Substitutions in a nanobody against a viral GIY-YIG protein

The target is a GIY-YIG domain-containing protein from Cafeteria roenbergensis virus.

Target sequence: MNNYNLYLLTHTIHNRTYLGITNNLQRRIRQHNCEIKGGARYTSSFLLGGNWEYHFIKGKLTKSQALSYERTIKNMRRKGKGKTPVERRMYLIYKVCINLND

Starting nanobody, numbered sequentially along the chain: QVQLVESGGGLVQAGGSLRLSCAASGSISRFNVMGWYRQAPGKQRELVAAIIFGSILEYADSVKGRFTISRDNAKNTVYLQMNSLKPGDTAVYYCNLREFRILGIEDYWGQGTQVTVSS

Computed backbone of the complex, before any changes:
């Protein structure tokens, strides 16, 4: 049951990120880019020009692990460090999901 | 395919200083995290210091104010300046470089350098 992914999206022209989880990376990116139904409200608001793309994926998670990581990182949004939105999100992913002993 | 070689370890009296160097066989500028870890006999490996995204510095509480991490991209080298050394700093020190890829993290480790602090 290790088929979930935690992922970070970046937009090709907007300086924006989105953090999410999925068990189907290919379907999920199509949903975010409004190629099929089921996208997120936030990412659908950036439909004019450019696309969302995967920036980072931490795979091989159980659903429970993925949900826990996603909630923890979203609850820590004020604690991100870095010059850009991407760096601030990656900093949190690193601190929460990427252990020194991995 | 980057190889890391630590140097600068040795025997030093308490209160003394050492500077560790980690020479990389290739460019270090692509790495998102540069760090020093240590492992004493019978203990788990622990983070000592890290540079994150080239500018964010993090230190273990036990070394704050005494150790300084730095890097020289032109020389492809990461440093750890260790001042006011204590016997509890005795350990093998390892250099670590990490690159964030779309699918996970690439991790590079050196073989370690021994630091022994006598009382």
């Amino acid at each position: 049951m290790n088929n979930y992914n935690l992922y970070l999206l970046t937009h090709t022209i907007h300086n924006r990120t989105y953090l999410g989880i999925t068990n189907n990376l290919q379907r999920r990116i199509r949903q975010h880019n409004c190629e099929i139904k089921g996208g997120a409200r936030y990412t659908s608001s950036f439909l004019l020009g450019g696309n969302w793309e995967y920036h980072f994926i931490k795979g091989k998670l159980t659903k429970s692990q993925a949900l826990s990581y996603e909630r923890t990182i979203k609850n820590m949004r004020r604690k991100g460090k870095g010059k850009t939105p991407v760096e601030r999100r990656m900093y949190l992913i690193y601190k929460v999901c990427i252990n020194l002993n991995d | 395919q980057v190889q890391l070689v630590e140097s600068g370890g040795g025997l030093v009296q308490a209160g003394g200083s050492l500077r560790l160097s980690c020479a990389a066989s290739g460019s270090i500028s692509r790495f998102n995290v540069m760090g020093w870890y240590r492992q004493a006999p019978g203990k788990q490996r622990e983070l000592v210091a890290a540079i994150i995204f080239g500018s964010i510095l993090e230190y273990a509480d036990s070394v704050k104010g005494r150790f300084t991490i730095s890097r020289d991209n032109a020389k492809n080298t990461v440093y750890l300046q260790m001042n006011s050394l204590k016997p509890g700093d005795t350990a093998v020190y390892y250099c670590n470089l990490r690159e964030f890829r779309i699918l996970g993290i690439e991790d590079y480790w050196g073989q370690g350098t021994q630091v022994t602090v006598s009382s």

All structures and effects on binding described here were predicted by computation, and none was measured.

Trial 1 made the substitution F100D in CDR3, and the predicted effect was strongly negative. The binder's Phe100 had packed against the target's Met90 and Tyr94, on the face of a helix. Aspartate still touched Tyr94 and hydrogen-bonded to it, but lost Met90. A small charged group was probably a poor replacement for an aromatic ring on this greasy surface. The starting design remained the parent.

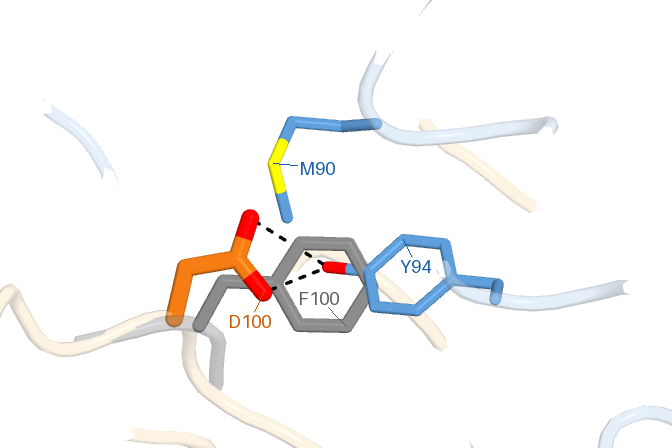
F100D beside the target's Met90 and Tyr94, with the old side chain in gray, the new one in orange and target residues in blue. In every panel, a dashed line is a polar contact in that particular model; the description keeps to bonds found in a majority of the models.

Trial 2 tested R98S in CDR3, which left predicted binding about the same. The binder's Arg98 had hydrogen-bonded to the backbone of the target's Leu100, whereas serine only grazed the target's Tyr94. The arginine therefore seemed dispensable, although a new salt bridge from the binder's Glu58 to the target's Lys81 may have compensated. The substitution was not kept.

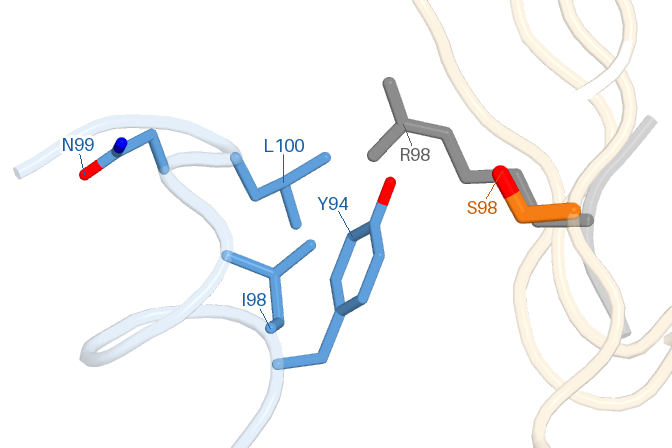
R98S with the target's Tyr94, Ile98, Asn99 and Leu100.

Trial 3 combined L103F and I105R in CDR3, and the calculation heavily disfavored the pair. The binder's Leu103 had rested on the target's Ile57, and its Ile105 on the target's Phe56 and Ile98. Both replacements made only glancing contacts, and the backbone hydrogen bonds from binder residues 102 and 104 to Ile57 disappeared. The loop appeared to have lost its hold on that target strand, though either substitution could have been responsible. Both were dropped.

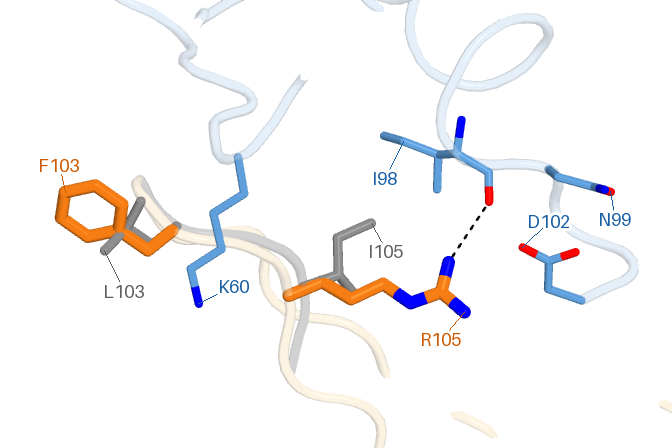
L103F and I105R near the target's Lys60, Ile98, Asn99 and Asp102, with the old binder laid onto the new pose.

Trial 4 introduced F100L and L103H, giving a design predicted to bind more weakly, so the parent stood. The binder's new leucine only brushed the target's Met90, Tyr94 and Ile98. Histidine still packed on the target's Ile57, but the binder's Gly104 lost its backbone hydrogen bond there. Leucine may have been too small to cover the helix as phenylalanine had, though the histidine could share the blame.

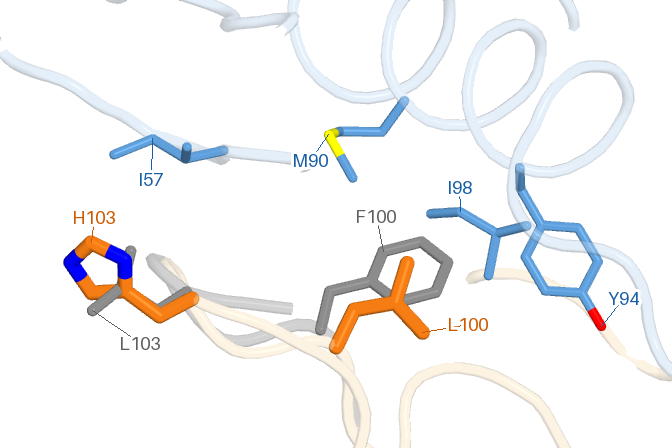
F100L and L103H with the target's Ile57, Met90, Tyr94 and Ile98.

In trial 5, I52V in CDR2 and R98G in CDR3 together made no appreciable difference to the prediction. The binder's Ile52 had touched the target's Tyr91 and Tyr94, while the shorter valine reached only Tyr94. Glycine made no lasting contact, again suggesting that the arginine was expendable, and the binder's framework Tyr37 gained a hydrogen bond to Tyr94. Neither substitution was carried forward.

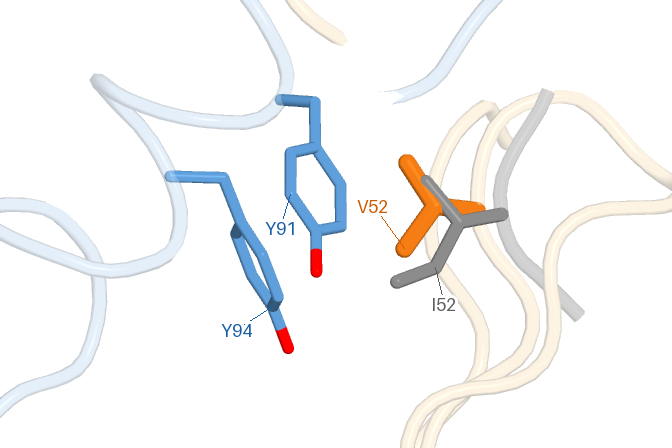
I52V beside the target's Tyr91 and Tyr94.

Trial 6 tested I102L in CDR3, and the predicted effect was positive. Isoleucine had packed only on the target's Ile57. Leucine kept that contact and the backbone hydrogen bond to Ile57, and also lay along the target's Tyr54, His55 and Phe56. Moving the branch one carbon farther from the backbone apparently suited this strand, enough to outweigh the loss of the binder's Gly104 hydrogen bond and of its Ile105 contact with Phe56. This design became the parent.

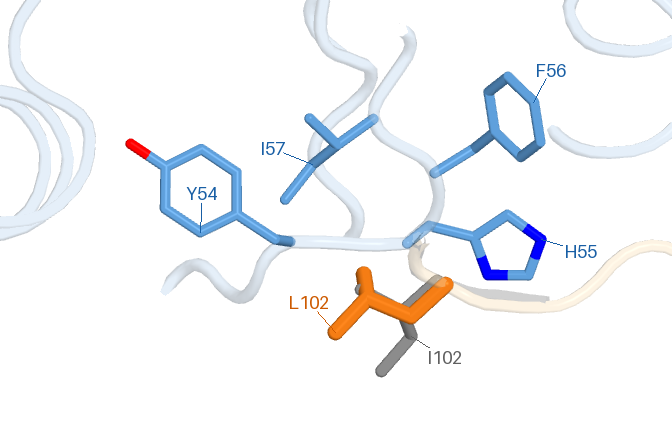
I102L against the target's Tyr54, His55, Phe56 and Ile57.

Trial 7 changed the same position with L102F, and the design was predicted to bind far more weakly. Phenylalanine retained the target's Tyr54 and Ile57, including the backbone hydrogen bond, but lost His55 and Phe56. Elsewhere, the binder's Glu58 switched its salt bridge from the target's Lys95 to Lys81. The site seemed to reward shape over hydrophobic bulk, with a rigid ring fitting less well than leucine, which stayed.

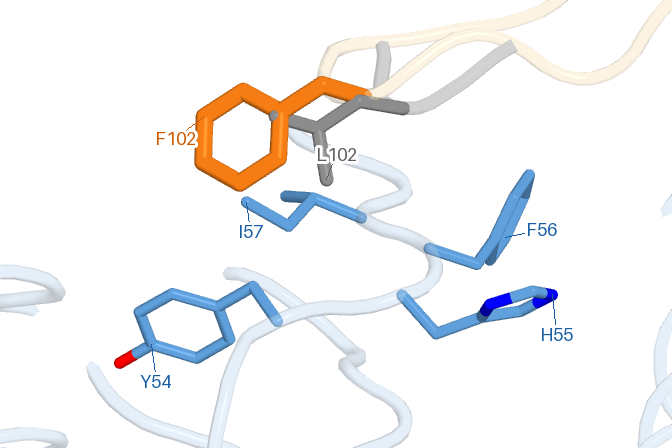
L102F with the target's Tyr54, His55, Phe56 and Ile57.

Trial 8 made D107N, late in CDR3, and the calculation favored it. Aspartate had made no consistent contact, and asparagine sat only loosely against the target's Leu100, Asn101 and Asp102. Around it, the binder's Arg98 and Trp109 took up packing on Leu100 as its Tyr37 and Leu47 let go, and its Ile105 regained the target's Phe56. Removing a negative charge near the target's acidic C-terminal end may have allowed this rearrangement. D107N joined I102L in the parent.

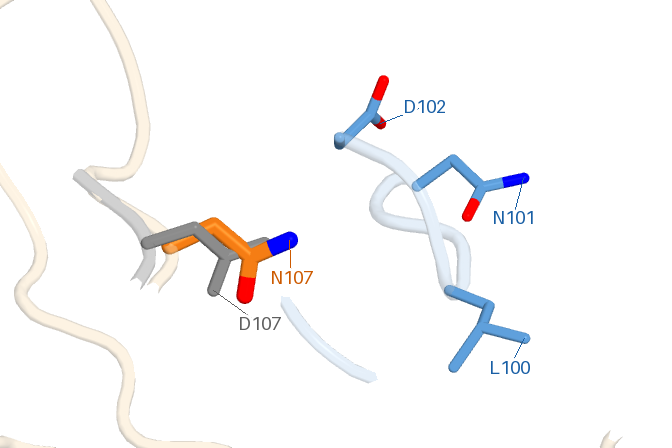
D107N near the target's Leu100, Asn101 and Asp102.

Trial 9 tried S55E in CDR2, with an essentially neutral predicted effect. The binder's serine had just reached the target's Lys83, and glutamate formed a salt bridge with it. An ion pair on an exposed loop competes with water, which may be why it brought no net gain. The parent was unchanged.

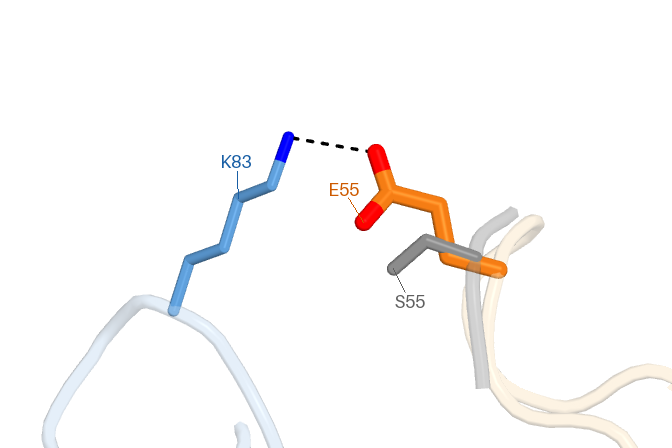
S55E beside the target's Lys83.

With I52L in CDR2, trial 10 was predicted to bind more weakly. In this parent the binder's Ile52 packed on the target's Tyr91. Leucine touched both Tyr91 and Tyr94, while the binder's Arg98 lost its packing on Tyr94. These contacts did not clearly explain the decline, though the earlier tolerance of valine suggested a preference for a beta-branched residue here. Isoleucine was retained.

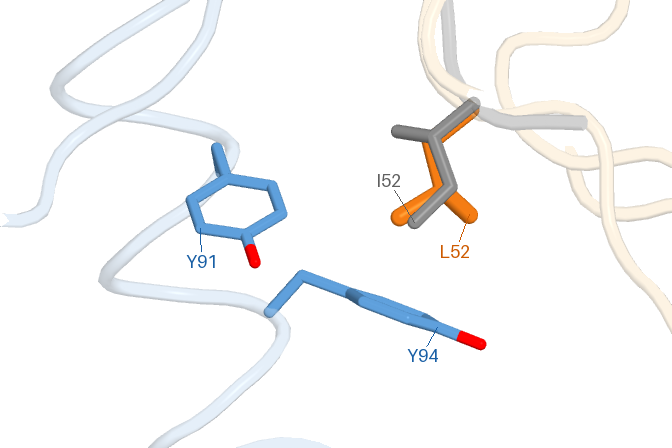
I52L with the target's Tyr91 and Tyr94.

Trial 11 paired S55E with L103I, and the calculation rated it level with the parent. The binder's glutamate again bridged to the target's Lys83, and isoleucine packed on the target's Ile57 as leucine had. The backbone hydrogen bond from the binder's Gly104 to Ile57 returned, without evident benefit, and the pair was set aside.

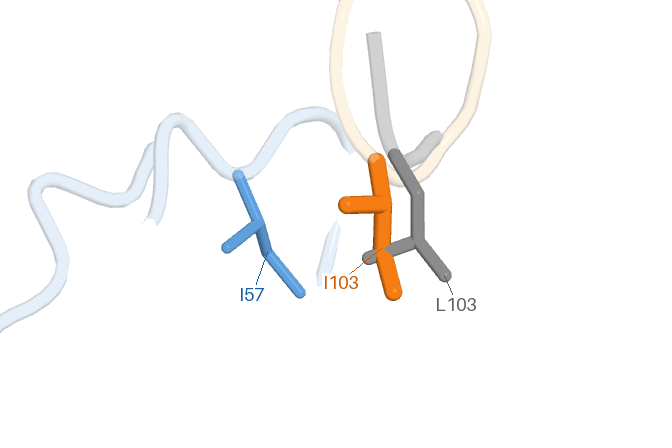
L103I beside the target's Ile57.

Trial 12 tested L103I alone, and predicted binding again hardly moved. Packing on the target's Ile57 persisted and the binder's Gly104 again made its hydrogen bond. Either aliphatic side chain seemed adequate for this contact, and the parent kept leucine.

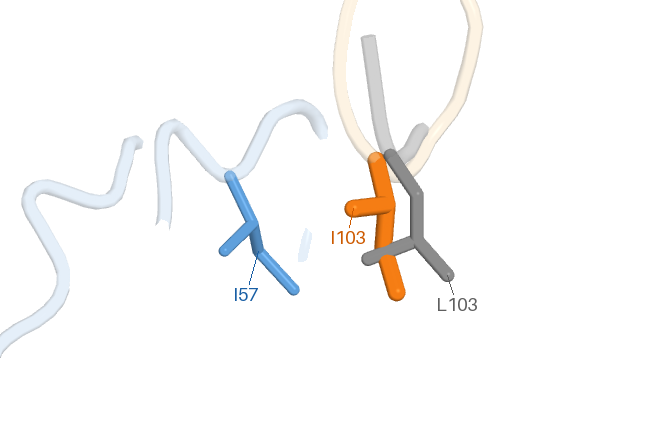
L103I, made alone, with the target's Ile57.

Trial 13 put R98V together with L103I, and the design was predicted to bind more tightly. The binder's Arg98 had packed on the target's Tyr94 and Leu100 and hydrogen-bonded to the backbone of Asn99 and Leu100. Valine kept only the Leu100 packing, now joined by the binder's Asn107, while Ile103 stayed on the target's Ile57. Since L103I alone had been neutral, valine was the likely source of the gain, at least in this combination. A compact hydrophobic group could cover Leu100 in a way that serine and glycine, tried on an earlier parent, had not. Both substitutions entered the parent.

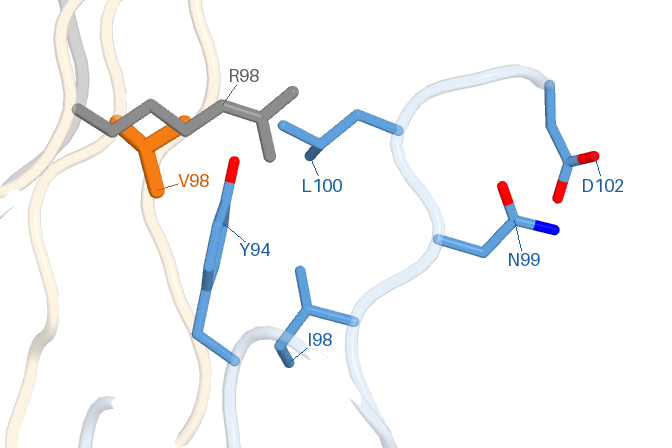
R98V with the target's Tyr94, Ile98, Asn99, Leu100 and Asp102.

Trial 14 made S55G in CDR2, and the predicted effect was sharply negative. Locally, only a faint contact with the target's Lys83 vanished, but the binder's Val98 and Asn107 also came off the target's Leu100. The local loss hardly explained so large a drop. Since glutamate had been tolerated, glycine's flexibility may have unsettled CDR2 and shifted the pose. Serine stayed.

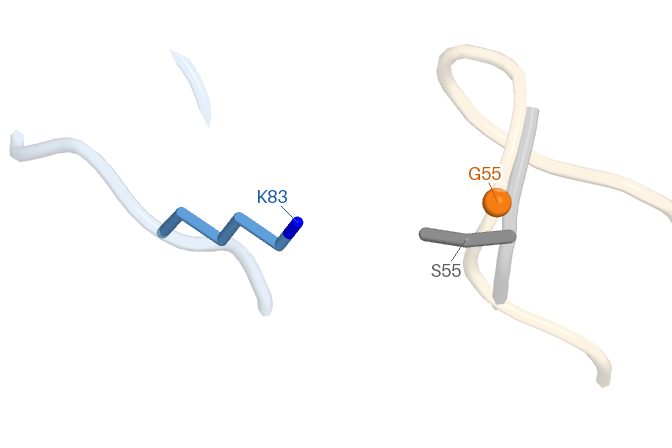
S55G near the target's Lys83.

In trial 15, R101I in CDR3 was neither favored nor disfavored by the calculation. Arginine and isoleucine alike only skimmed the target's His55 and Phe56, so this side chain probably contributed little. The binder's Asn107 lost its packing on the target's Leu100 at no apparent cost. The substitution was not adopted.

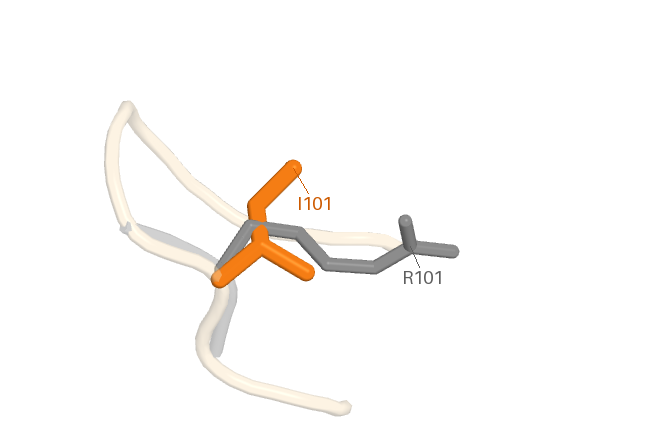
R101I, with no target residue close enough to be drawn.

Trial 16 combined N96K and G104R in CDR3, and predicted binding was much weaker. The binder's Asn96 had lightly touched the target's Leu100, while lysine found no stable partner. Arginine lost the backbone hydrogen bond that Gly104 had made to the target's Ile57 and merely grazed Phe56. The binder's Val98, Asn107 and Trp109 all lost their packing on Leu100. Either long, charged side chain could have displaced the loop, and both were discarded.

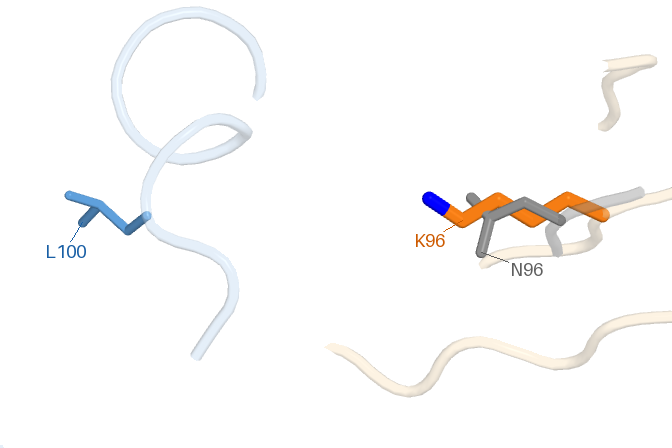
N96K near the target's Leu100.

Trial 17 introduced F100Y and R101Y in CDR3, a pair strongly disfavored by the calculation. The binder's Tyr100 kept the target's Met90 but lost Tyr94, its Tyr101 only brushed the target's Phe56, and its Val98 left the target's Leu100. The added hydroxyl at position 100 may have fitted poorly, in line with the other replacements there, but the substitutions were not tested separately. Neither was kept.

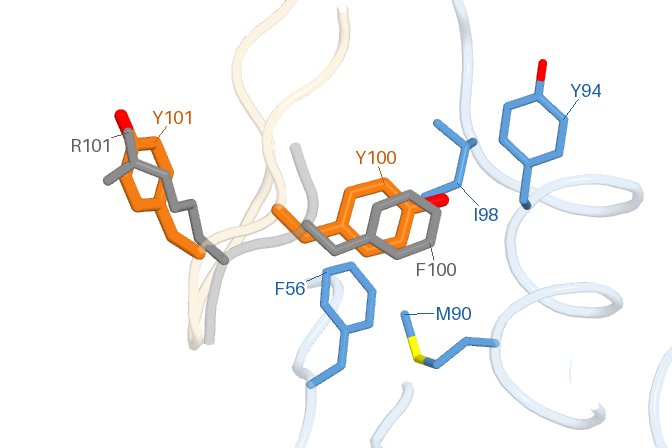
F100Y and R101Y with the target's Phe56, Met90, Tyr94 and Ile98.

The best design overall came from trial 13 and carried R98V, I102L, L103I and D107N. It was predicted to bind far more tightly than the starting nanobody, with a confidently modelled interface.

Final sequence: QVQLVESGGGLVQAGGSLRLSCAASGSISRFNVMGWYRQAPGKQRELVAAIIFGSILEYADSVKGRFTISRDNAKNTVYLQMNSLKPGDTAVYYCNLVEFRLIGIENYWGQGTQVTVSS

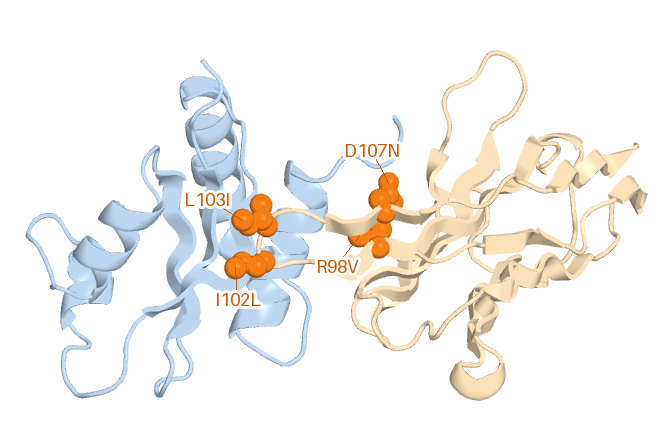
The final complex, with the target in pale blue, the binder in pale orange and the side chains that differ from the start as orange spheres.

The predictions favored a binder that covered the target's hydrophobic surfaces with closely fitting side chains. On the helix, the binder's Phe100 packed on Met90 and Tyr94, supported by its Val33, Ile52 and Phe53, while its Glu58 hydrogen-bonded to Tyr91 and paired with Lys81 and Lys95. Along the target strand from Tyr54 to Ile57, the calculation preferred leucine at binder position 102 and accepted leucine or isoleucine at 103. The binder's Leu102 and Gly104 made backbone hydrogen bonds to Ile57, and its Ile105 covered the target's Phe56 and Ile98. Around the target's Leu100, the favored arrangement was a small hydrophobic residue at binder position 98 and neutral asparagine at 107, with Trp109 alongside.

The predictions argued against aspartate at binder position 100, phenylalanine at 102, leucine at 52 and glycine at 55. Leucine or tyrosine at 100, rings at 103 and long positive side chains at 96, 104 or 105 were also disfavored, though only in paired substitutions. An added salt bridge to the target's Lys83 brought no predicted gain.